The target is a DNA-binding helix-turn-helix protein from Bacillota.

Target sequence: MYFYQRIRDLREDNDLSQQKVADYPEVTRQQYQLYECGKREMPMHLFIKLADFYKVSLDYLAGRRLHRKDSHS

Starting antibody Fv, with VH and VL each numbered sequentially: VH: QVQLVESGAEVKKPGSSVKVSCKASGGNFSRSRFSWVRQAPGRGLEWMGRFSVRIGTANYAQNFPGRVTITADKSTSTVYMELRSLTSDDTAVYYCARLDDGDYIDVWGQGTMVTVSS VL: AIRMTQSPSTLSASVGDRVTITCRASQTIKNSLAWYQQKPGKAPKLLIYDASTLQSGVPSRFSGSGSGTEFTLTISSLQPDDFATYYCQQVDDGTPSTFGQGTRLEIK

Predicted complex (target, then binder):
């Protein structure tokens, strides 16, 4: 799945631990790991929080767009 | 199964440099992250730094200012640690280590003894 | 850097004993803590990560607990194979990671 790899790439590109990213939507590192590796389907509100955190569009985060910026930034 | 095999023991003089190699087999080397950890004889573990093969950059412990360089060669699946300006305090076993996604060490090399003596 | 302090430095025990080793962090690390076992002349081995999760292949007599700044490793019934040195490590919030000083578990 493209978007799970894209989410992992964004975290690594920003030199962040899974724990640091998990803190923003207030989930455990273990829960975050399951979302990031694709073993658990990410709920939409979490997906939106991650897009806000990285300041990228939902289309980019979902793998439907090549550029990180959203349409209103 | 991932395995890490380090280069052989080395004897070095003070002021010189050492470069230890760590060949990884198994797993996806290009997306792997590694750490180097050392252990002086009879002493505890000391974290030296980590390296991301995908990003191509490292983060180093503060107690090695400017003395450590970690690199990798994707074509040989090998990670390197170079320690410069050696002193007798650098005598230790040097471990390479593979990191999981949580930054925990899930695979260790066998260790490389580096002895620094005049 | 976050200081990790282990206690005791050395622990003597007999086969069958319940053994507890502690690790204290100088600031909160939430649950970003690992426990490693090291036998003489060997590389360390991961036992527990995320403070309480057993690594695959580690016997269930090992358990970890704690969060924030205080953590424990417990061996519920000590076996001959468990005589080793144990290290905690914090891994949260990037560089630098740090290890505790170690606890040597000796046969009585």
């Amino acid at each position: 799945m493209y978007f799970y790899q894209r989410i992992r790439d964004l975290r690594e590109d920003n030199d962040l631990s899974q724990q640091k990213v998990a803190d923003y939507p207030e989930v455990t590192r273990q829960q975050y790991q399951l979302y990031e590796c694709g073993k658990r389907e990410m709920p939409m509100h979490l997906f939106i929080k991650l897009a806000d955190f990285y300041k990228v569009s939902l289309d980019y985060l979902a793998g439907r767009r090549l550029h990180r910026k959203d349409s209103h930034s | 199964q991932v395995q890490l095999v380090e280069s052989g023991a080395e004897v070095k003089k003070p002021g010189s440099s050492v470069k230890v190699s760590c060949k990884a087999s198994g797993g996806n080397f290009s997306r792997s992250r590694f750490s180097w950890v050392r252990q002086a004889p009879g002493r505890g573990l000391e974290w030296m730094g980590r390296f991301s093969v995908r990003i191509g950059t490292a983060n180093y412990a503060q107690n090695f200012p400017g003395r450590v360089t970690i690199t990798a060669d994707k074509s040989t699946s090998t990670v390197y640690m170079e320690l410069r300006s050696l002193t007798s305090d650098d005598t230790a076993v040097y471990y390479c280590a593979r990191l999981d996604d949580g930054d925990y060490i899930d695979v260790w090399g066998q260790g490389t003894m580096v002895t620094v003596s005049s | 850097a976050i200081r990790m302090t282990q206690s005791p430095s050395t622990l003597s025990a007999s086969v069958g004993d319940r053994v507890t080793i502690t690790c204290r962090a100088s600031q909160t690390i939430k649950n970003s803590l690992a426990w490693y076992q090291q036998k003489p002349g060997k590389a360390p081995k991961l036992l527990i990560y995320d403070a309480s999760t057993l690594q695959s292949g580690v016997p269930s007599r090992f358990s970890g607990s704690g969060s924030g700044t205080e953590f424990t490793l417990t061996i519920s019934s000590l076996q001959p194979d468990d005589f080793a040195t144990y290290y905690c490590q914090q891994v949260d919030d990037g560089t630098p990671s740090t290890f505790g000083q170690g606890t040597r578990l000796e046969i009585k």

All structures and binding effects described here came from computational prediction, not from experiments.

The first step combined VH I55L/D103Y, in CDR-H2 and CDR-H3. The old residues had no contacts to assign, since the starting design could not be placed reliably on the target. The pair brought a large predicted gain and became the running best. VH L55 lay against target D13 and D15, while VH Y103 hydrogen-bonded to D15 and the backbone of D15 and L16, and rested on L16 and S17. Trading an aspartate for a hydrogen-bonding ring plausibly suited this acidic loop, though neither swap was tested separately here.

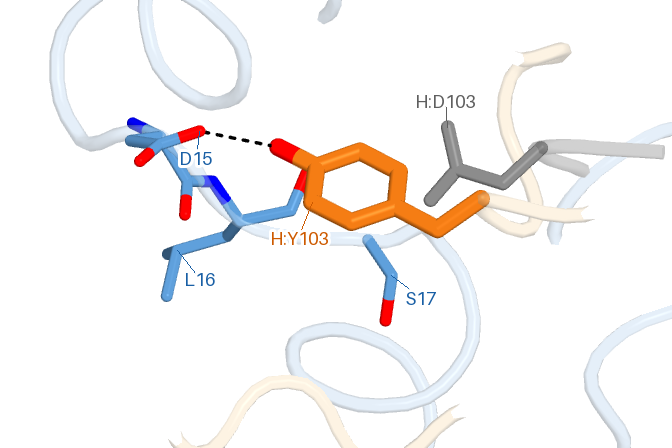
VH D103Y beside target D15, L16 and S17, with the old side chain gray, the new one orange and target residues blue. These views use one predicted model apiece and draw its polar contacts as dashes; only those that persist from model to model count as bonds in the text.

Next, VL Y49T replaced a framework tyrosine that only grazed target R29. The modelled interaction got stronger, and the swap was kept. Threonine grazed R29 too, so the contacts do not explain the gain.

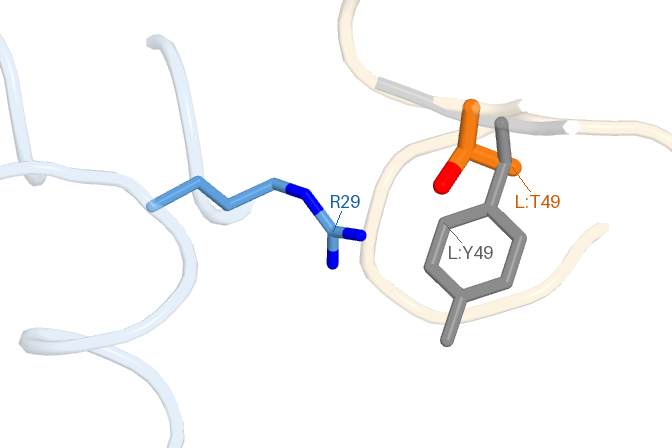
VL Y49T near target R29.

The third step was VH L55N/D101Q. VH L55 had rested on target D13 and D15. VH D101, in CDR-H3, had a salt bridge to target R11 and both packing and a backbone hydrogen bond with Q18, although it sat near the like charges of E12 and E36. The variant scored far below the running best. Glutamine offered R11 only a hydrogen bond, asparagine bonded to the D13 backbone, and target D15 exchanged its salt bridge with VH R50 for a hydrogen bond with VH T57. Losing those charge pairs probably outweighed the new bonds.

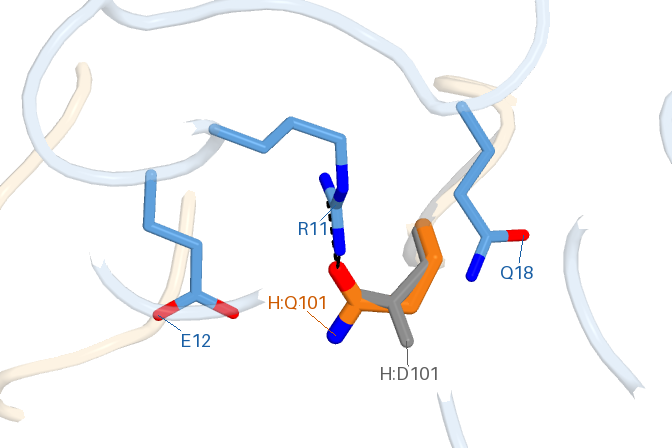
VH D101Q with target R11, E12 and Q18.

VH D101S/VL D93N removed the same aspartate along with one in CDR-L3 that hydrogen-bonded to target S17 and leaned on K20. This was a predicted loss. Serine kept the Q18 contacts but reduced the R11 salt bridge to a hydrogen bond, and asparagine lost the bond to S17. Either could have been responsible.

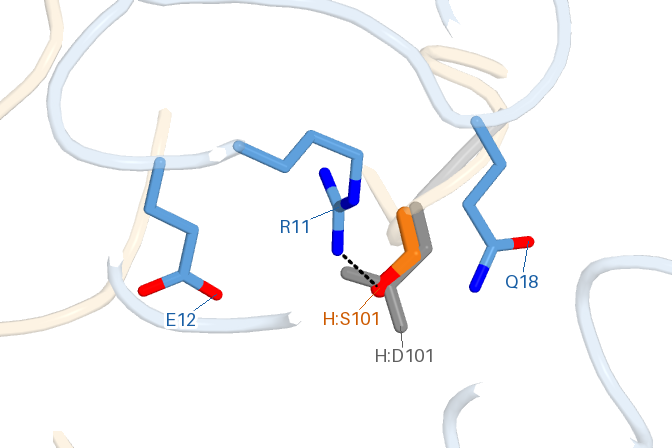
VH D101S with target R11, E12 and Q18.

In VH N59R/VL G94D, the old CDR-H2 asparagine had just brushed target D15, and the CDR-L3 glycine had no stable contact. The design scored above the running best and replaced it. VH R59 formed a salt bridge with D15, and VL D94 formed one with target K20. Each put a complementary charge at a little-used position, which likely explains their joint benefit.

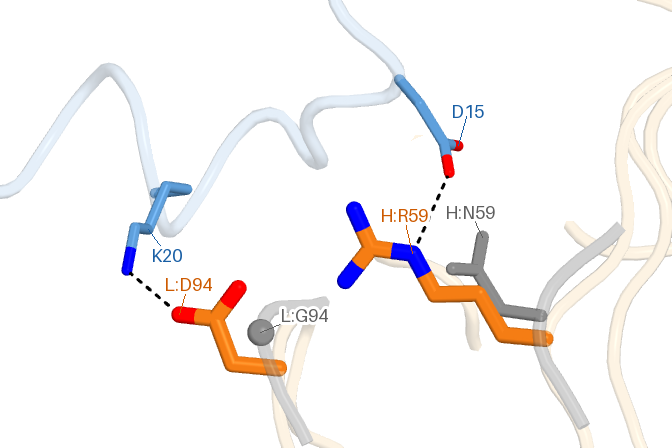
VH N59R and VL G94D with target D15 and K20.

VH D101E/VL D50L changed the partner of target R11 and a CDR-L2 aspartate that made a salt bridge to R29 and a hydrogen bond to Q30. The modelled interaction became much weaker. The pose shifted, with glutamate lying against target C37 and no longer pairing with R11, and leucine merely packing on Q30. The salt bridges from VH R31 to target E12 and VH R50 to D15 also went. Keeping the charge at VH 101 was not enough in this pair, perhaps because the longer side chain fitted poorly or because R29 had lost its partner.

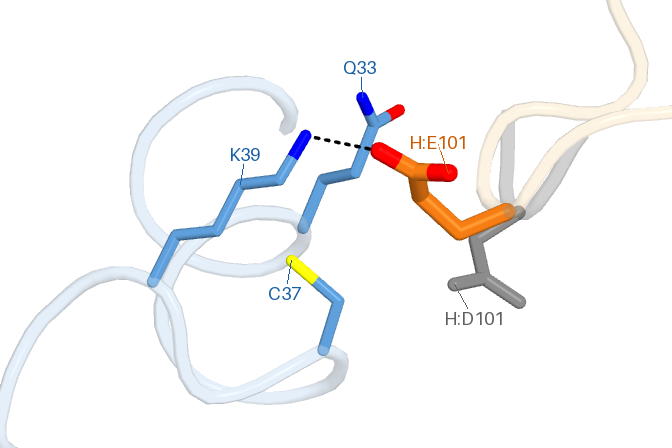
VH D101E with target Q33, C37 and K39, the old binder overlaid on the new pose.

VH L55I then restored the original residue where leucine lay against target D13 and D15. The prediction was essentially unchanged, and leucine stayed. Isoleucine covered the same residues, suggesting that either branched shape fitted.

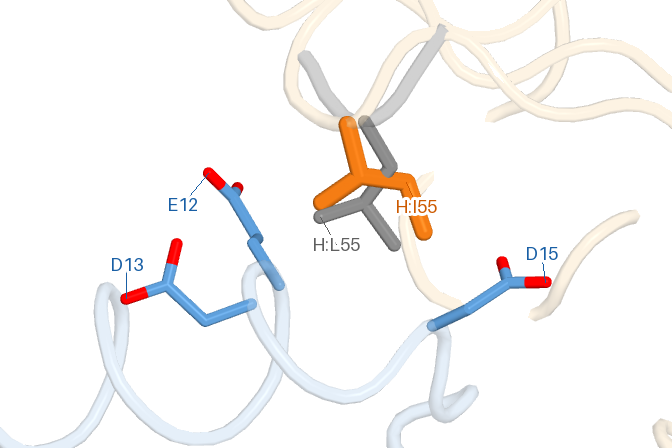
VH L55I beside target E12, D13 and D15.

VL S52N altered a CDR-L2 serine with no lasting target contact. It scored level with the running best and was not adopted. Asparagine found no partner either.

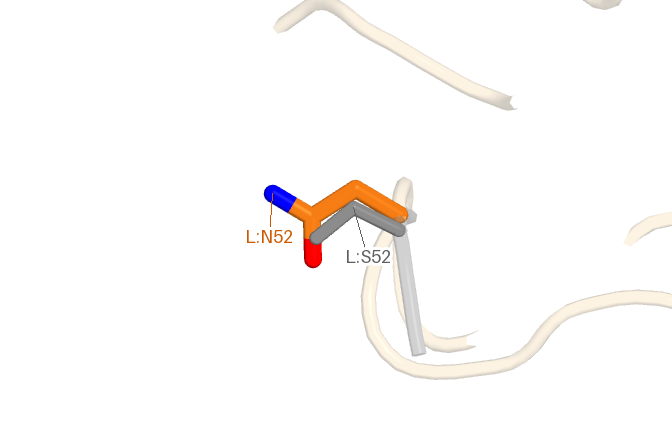
VL S52N, with no target residue near enough to be drawn.

The ninth step, VH L55I/VL P96Q, revisited the leucine on target D13 and D15 and replaced a CDR-L3 proline that made no steady contact. It gave a predicted gain, and both swaps were carried forward. Glutamine made no steady contact itself, but VL D92 gained a salt bridge and a backbone hydrogen bond with target K20, while VL D93 let go of S17 and VL T53 of Q30. Since VH L55I alone had been neutral, removing the proline probably helped, perhaps by letting the loop settle differently against K20.

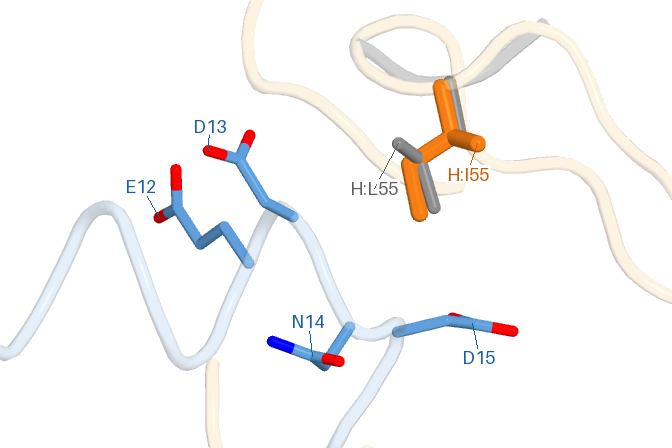
VH L55I with target E12, D13, N14 and D15.

VH R31G/I55E replaced a CDR-H1 arginine that bridged to target D9 and E12, close to R8, and the isoleucine on D13 and D15. The predicted loss was large. Glycine hardly reached E12, and glutamate packed on D13 alone. Removing a positive charge and adding a negative one presumably clashed with this acidic patch, and a new salt bridge from VH D101 to target R8 did not compensate.

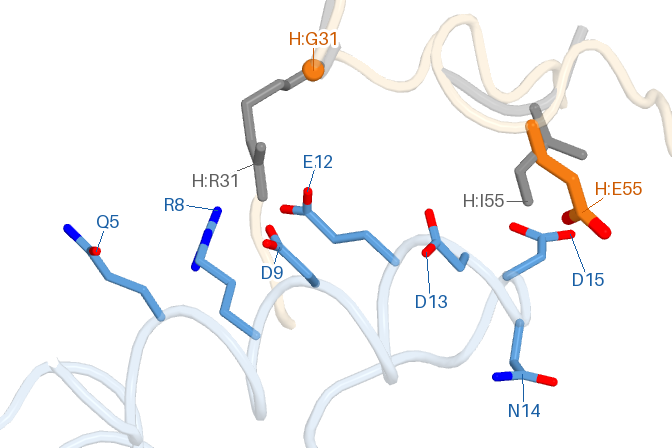
VH I55E and R31G with target residues including D9, E12, D13 and D15.

VL D50T/D94T took away the aspartate holding target R29 and Q30, plus one that by then only skimmed S17 and K20. The variant fell far below the running best in the prediction. It had no reliable pose, so new contacts could not be read. VL D50 had more to lose and is the likelier cause, but it was never changed alone.

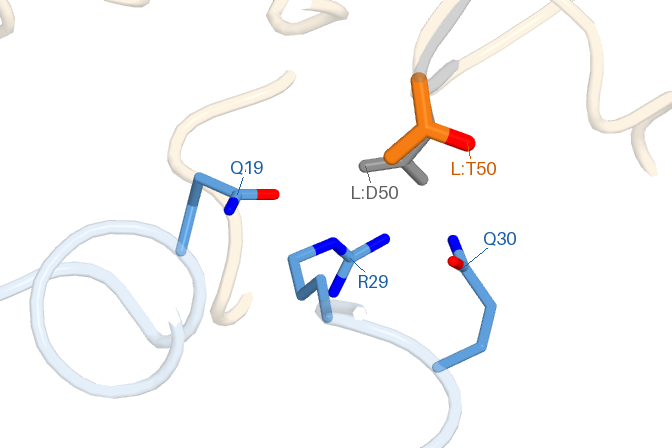
VL D50T with target Q19, R29 and Q30, the variant overlaid on the earlier design's pose.

VH D101G removed just the side chain that paired with target R11 and packed on Q18. The modelled interaction weakened. The backbone bond to Q18 survived, but the side-chain contacts vanished, as did the salt bridge between VH R54 and target E12. This single swap suggests that the aspartate was worth having despite its acidic neighbours.

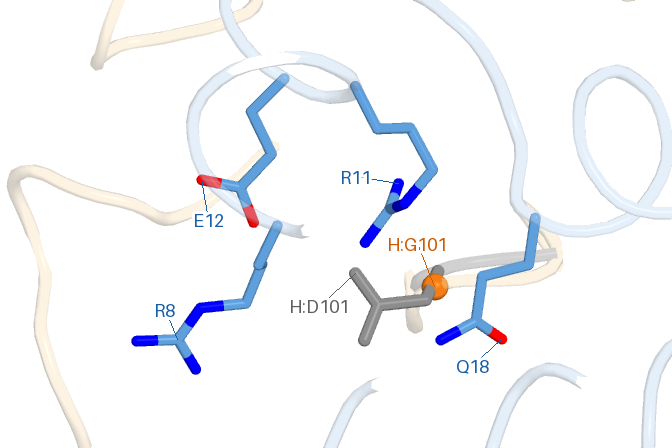
VH D101G with target R8, R11, E12 and Q18.

VH D101S/Y103W changed that aspartate together with the tyrosine bonded to target D15 and the L16 backbone. A large predicted loss followed. Serine engaged Q18 but not R11, and tryptophan covered D15, L16 and S17 without the tyrosine's hydrogen bonds. Aromatic bulk apparently could not make up for the polar contacts lost at the two positions.

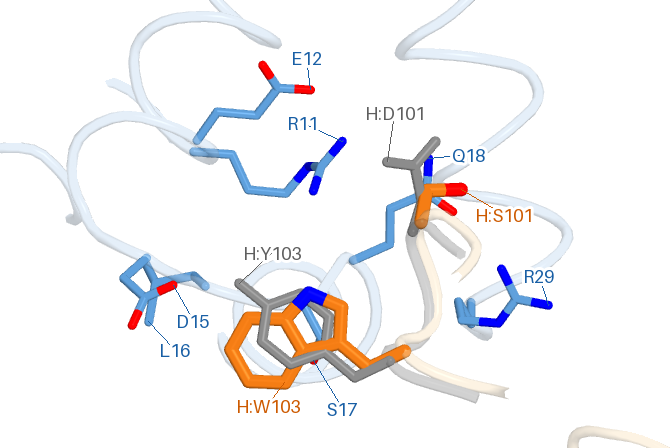
VH D101S and Y103W with target residues including R11, D15, L16, S17 and Q18.

VH I55R/VL D92L replaced the isoleucine on target D13 and D15 and the aspartate bridging to K20. It scored below the running best. Arginine made only a hydrogen bond to the D13 backbone, with no salt bridge despite the acids around it. Leucine kept the backbone bond to K20 but not the charge pair, and VH R54 lost its bridge to target E12. The cost may have come from both sites.

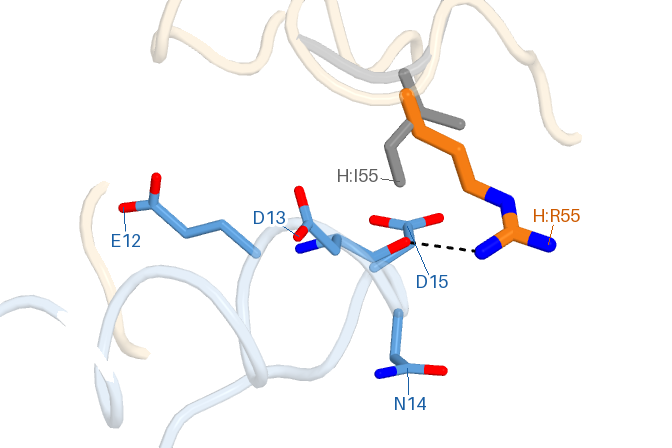
VH I55R with target E12, D13, N14 and D15.

VH R54Q/I55N changed the same isoleucine and its CDR-H2 neighbour, an arginine with salt bridges to target D9, E12 and D13. The modelled interaction got weaker. The binder took a different pose, with glutamine reaching target Q5, R8 and D9, and asparagine touching D9 and D13. Neutral amides could hydrogen-bond here, but were probably poor substitutes for a charge shared across the acidic cluster.

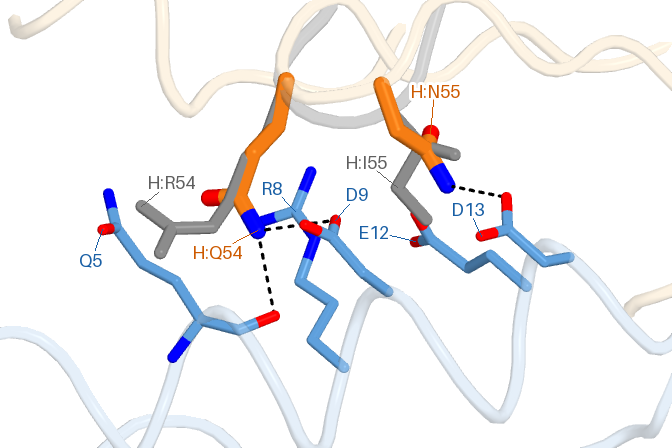
VH R54Q and I55N with target Q5, R8, D9, E12 and D13, the old binder overlaid on the new pose.

VH S52G removed a CDR-H2 serine that had no consistent target contact. The prediction hardly moved, and the running best stood. Glycine had no steady contact either. VH R31 gained packing on target R8 and VH R54 lost its bridge to E12, so that bridge by itself seemed dispensable.

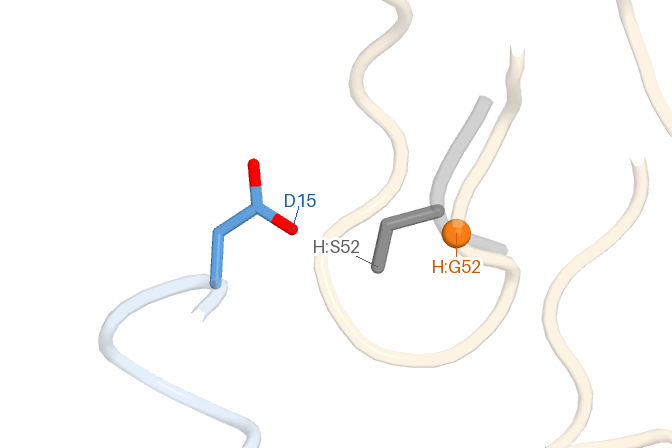
VH S52G near target D15.

VH Y104V shortened a CDR-H3 residue that lightly touched target R29. It came out as a predicted loss. Valine no longer reached the target, while VL D50 gained packing on R29 and VL T53 a hydrogen bond to Q30. So slight a lost contact explains little, and the ring may have supported the loop instead.

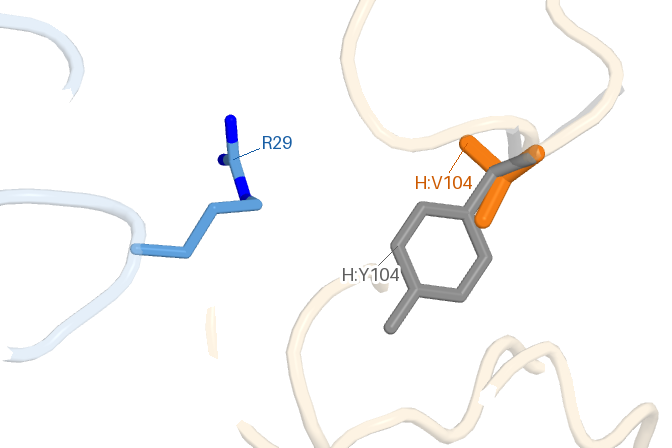
VH Y104V near target R29.

The best design overall came from the ninth step. It carried VH N59R/D103Y and VL Y49T/G94D/P96Q, with VH 55 back at isoleucine, and scored far above the start with a confidently predicted interface.

Final sequence: VH: QVQLVESGAEVKKPGSSVKVSCKASGGNFSRSRFSWVRQAPGRGLEWMGRFSVRIGTARYAQNFPGRVTITADKSTSTVYMELRSLTSDDTAVYYCARLDDGYYIDVWGQGTMVTVSS VL: AIRMTQSPSTLSASVGDRVTITCRASQTIKNSLAWYQQKPGKAPKLLITDASTLQSGVPSRFSGSGSGTEFTLTISSLQPDDFATYYCQQVDDDTQSTFGQGTRLEIK

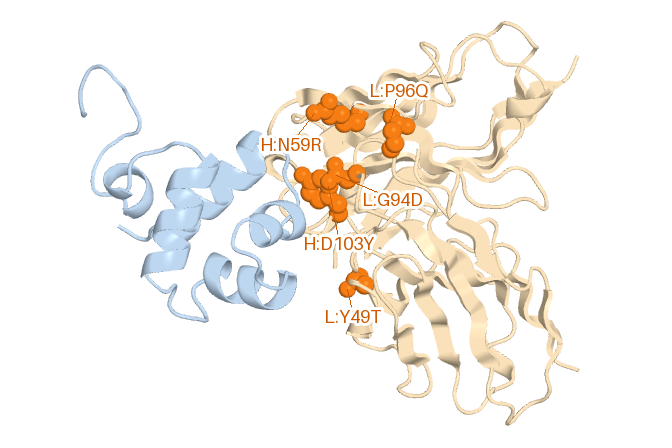
The whole final complex, with the target pale blue, the binder pale orange and side chains that differ from the start as orange spheres.

Against this target, the predictions favored matching charges patch by patch. Arginines at VH 31, 54 and 50 met the target's acidic D9, E12, D13 and D15, and VL K30 paired with D23. Aspartates at VH 101, VL 50 and VL 92 met target R11, R29 and K20 respectively. Around the D15 to S17 loop, the favored side chains were isoleucine or leucine at VH 55 and a hydrogen-bonding tyrosine at VH 103. Tyrosine at VH 104, threonine at VL 49 and probably glutamine at VL 96 were preferred for reasons less visible in their contacts.

The predictions argued against neutralizing the paired charges, replacing VH D101 even with glutamate, putting polar or charged residues at VH 55, or enlarging VH Y103 to tryptophan. Of these warnings, only the removal of the VH D101 side chain was tested alone, and the rest came from paired swaps.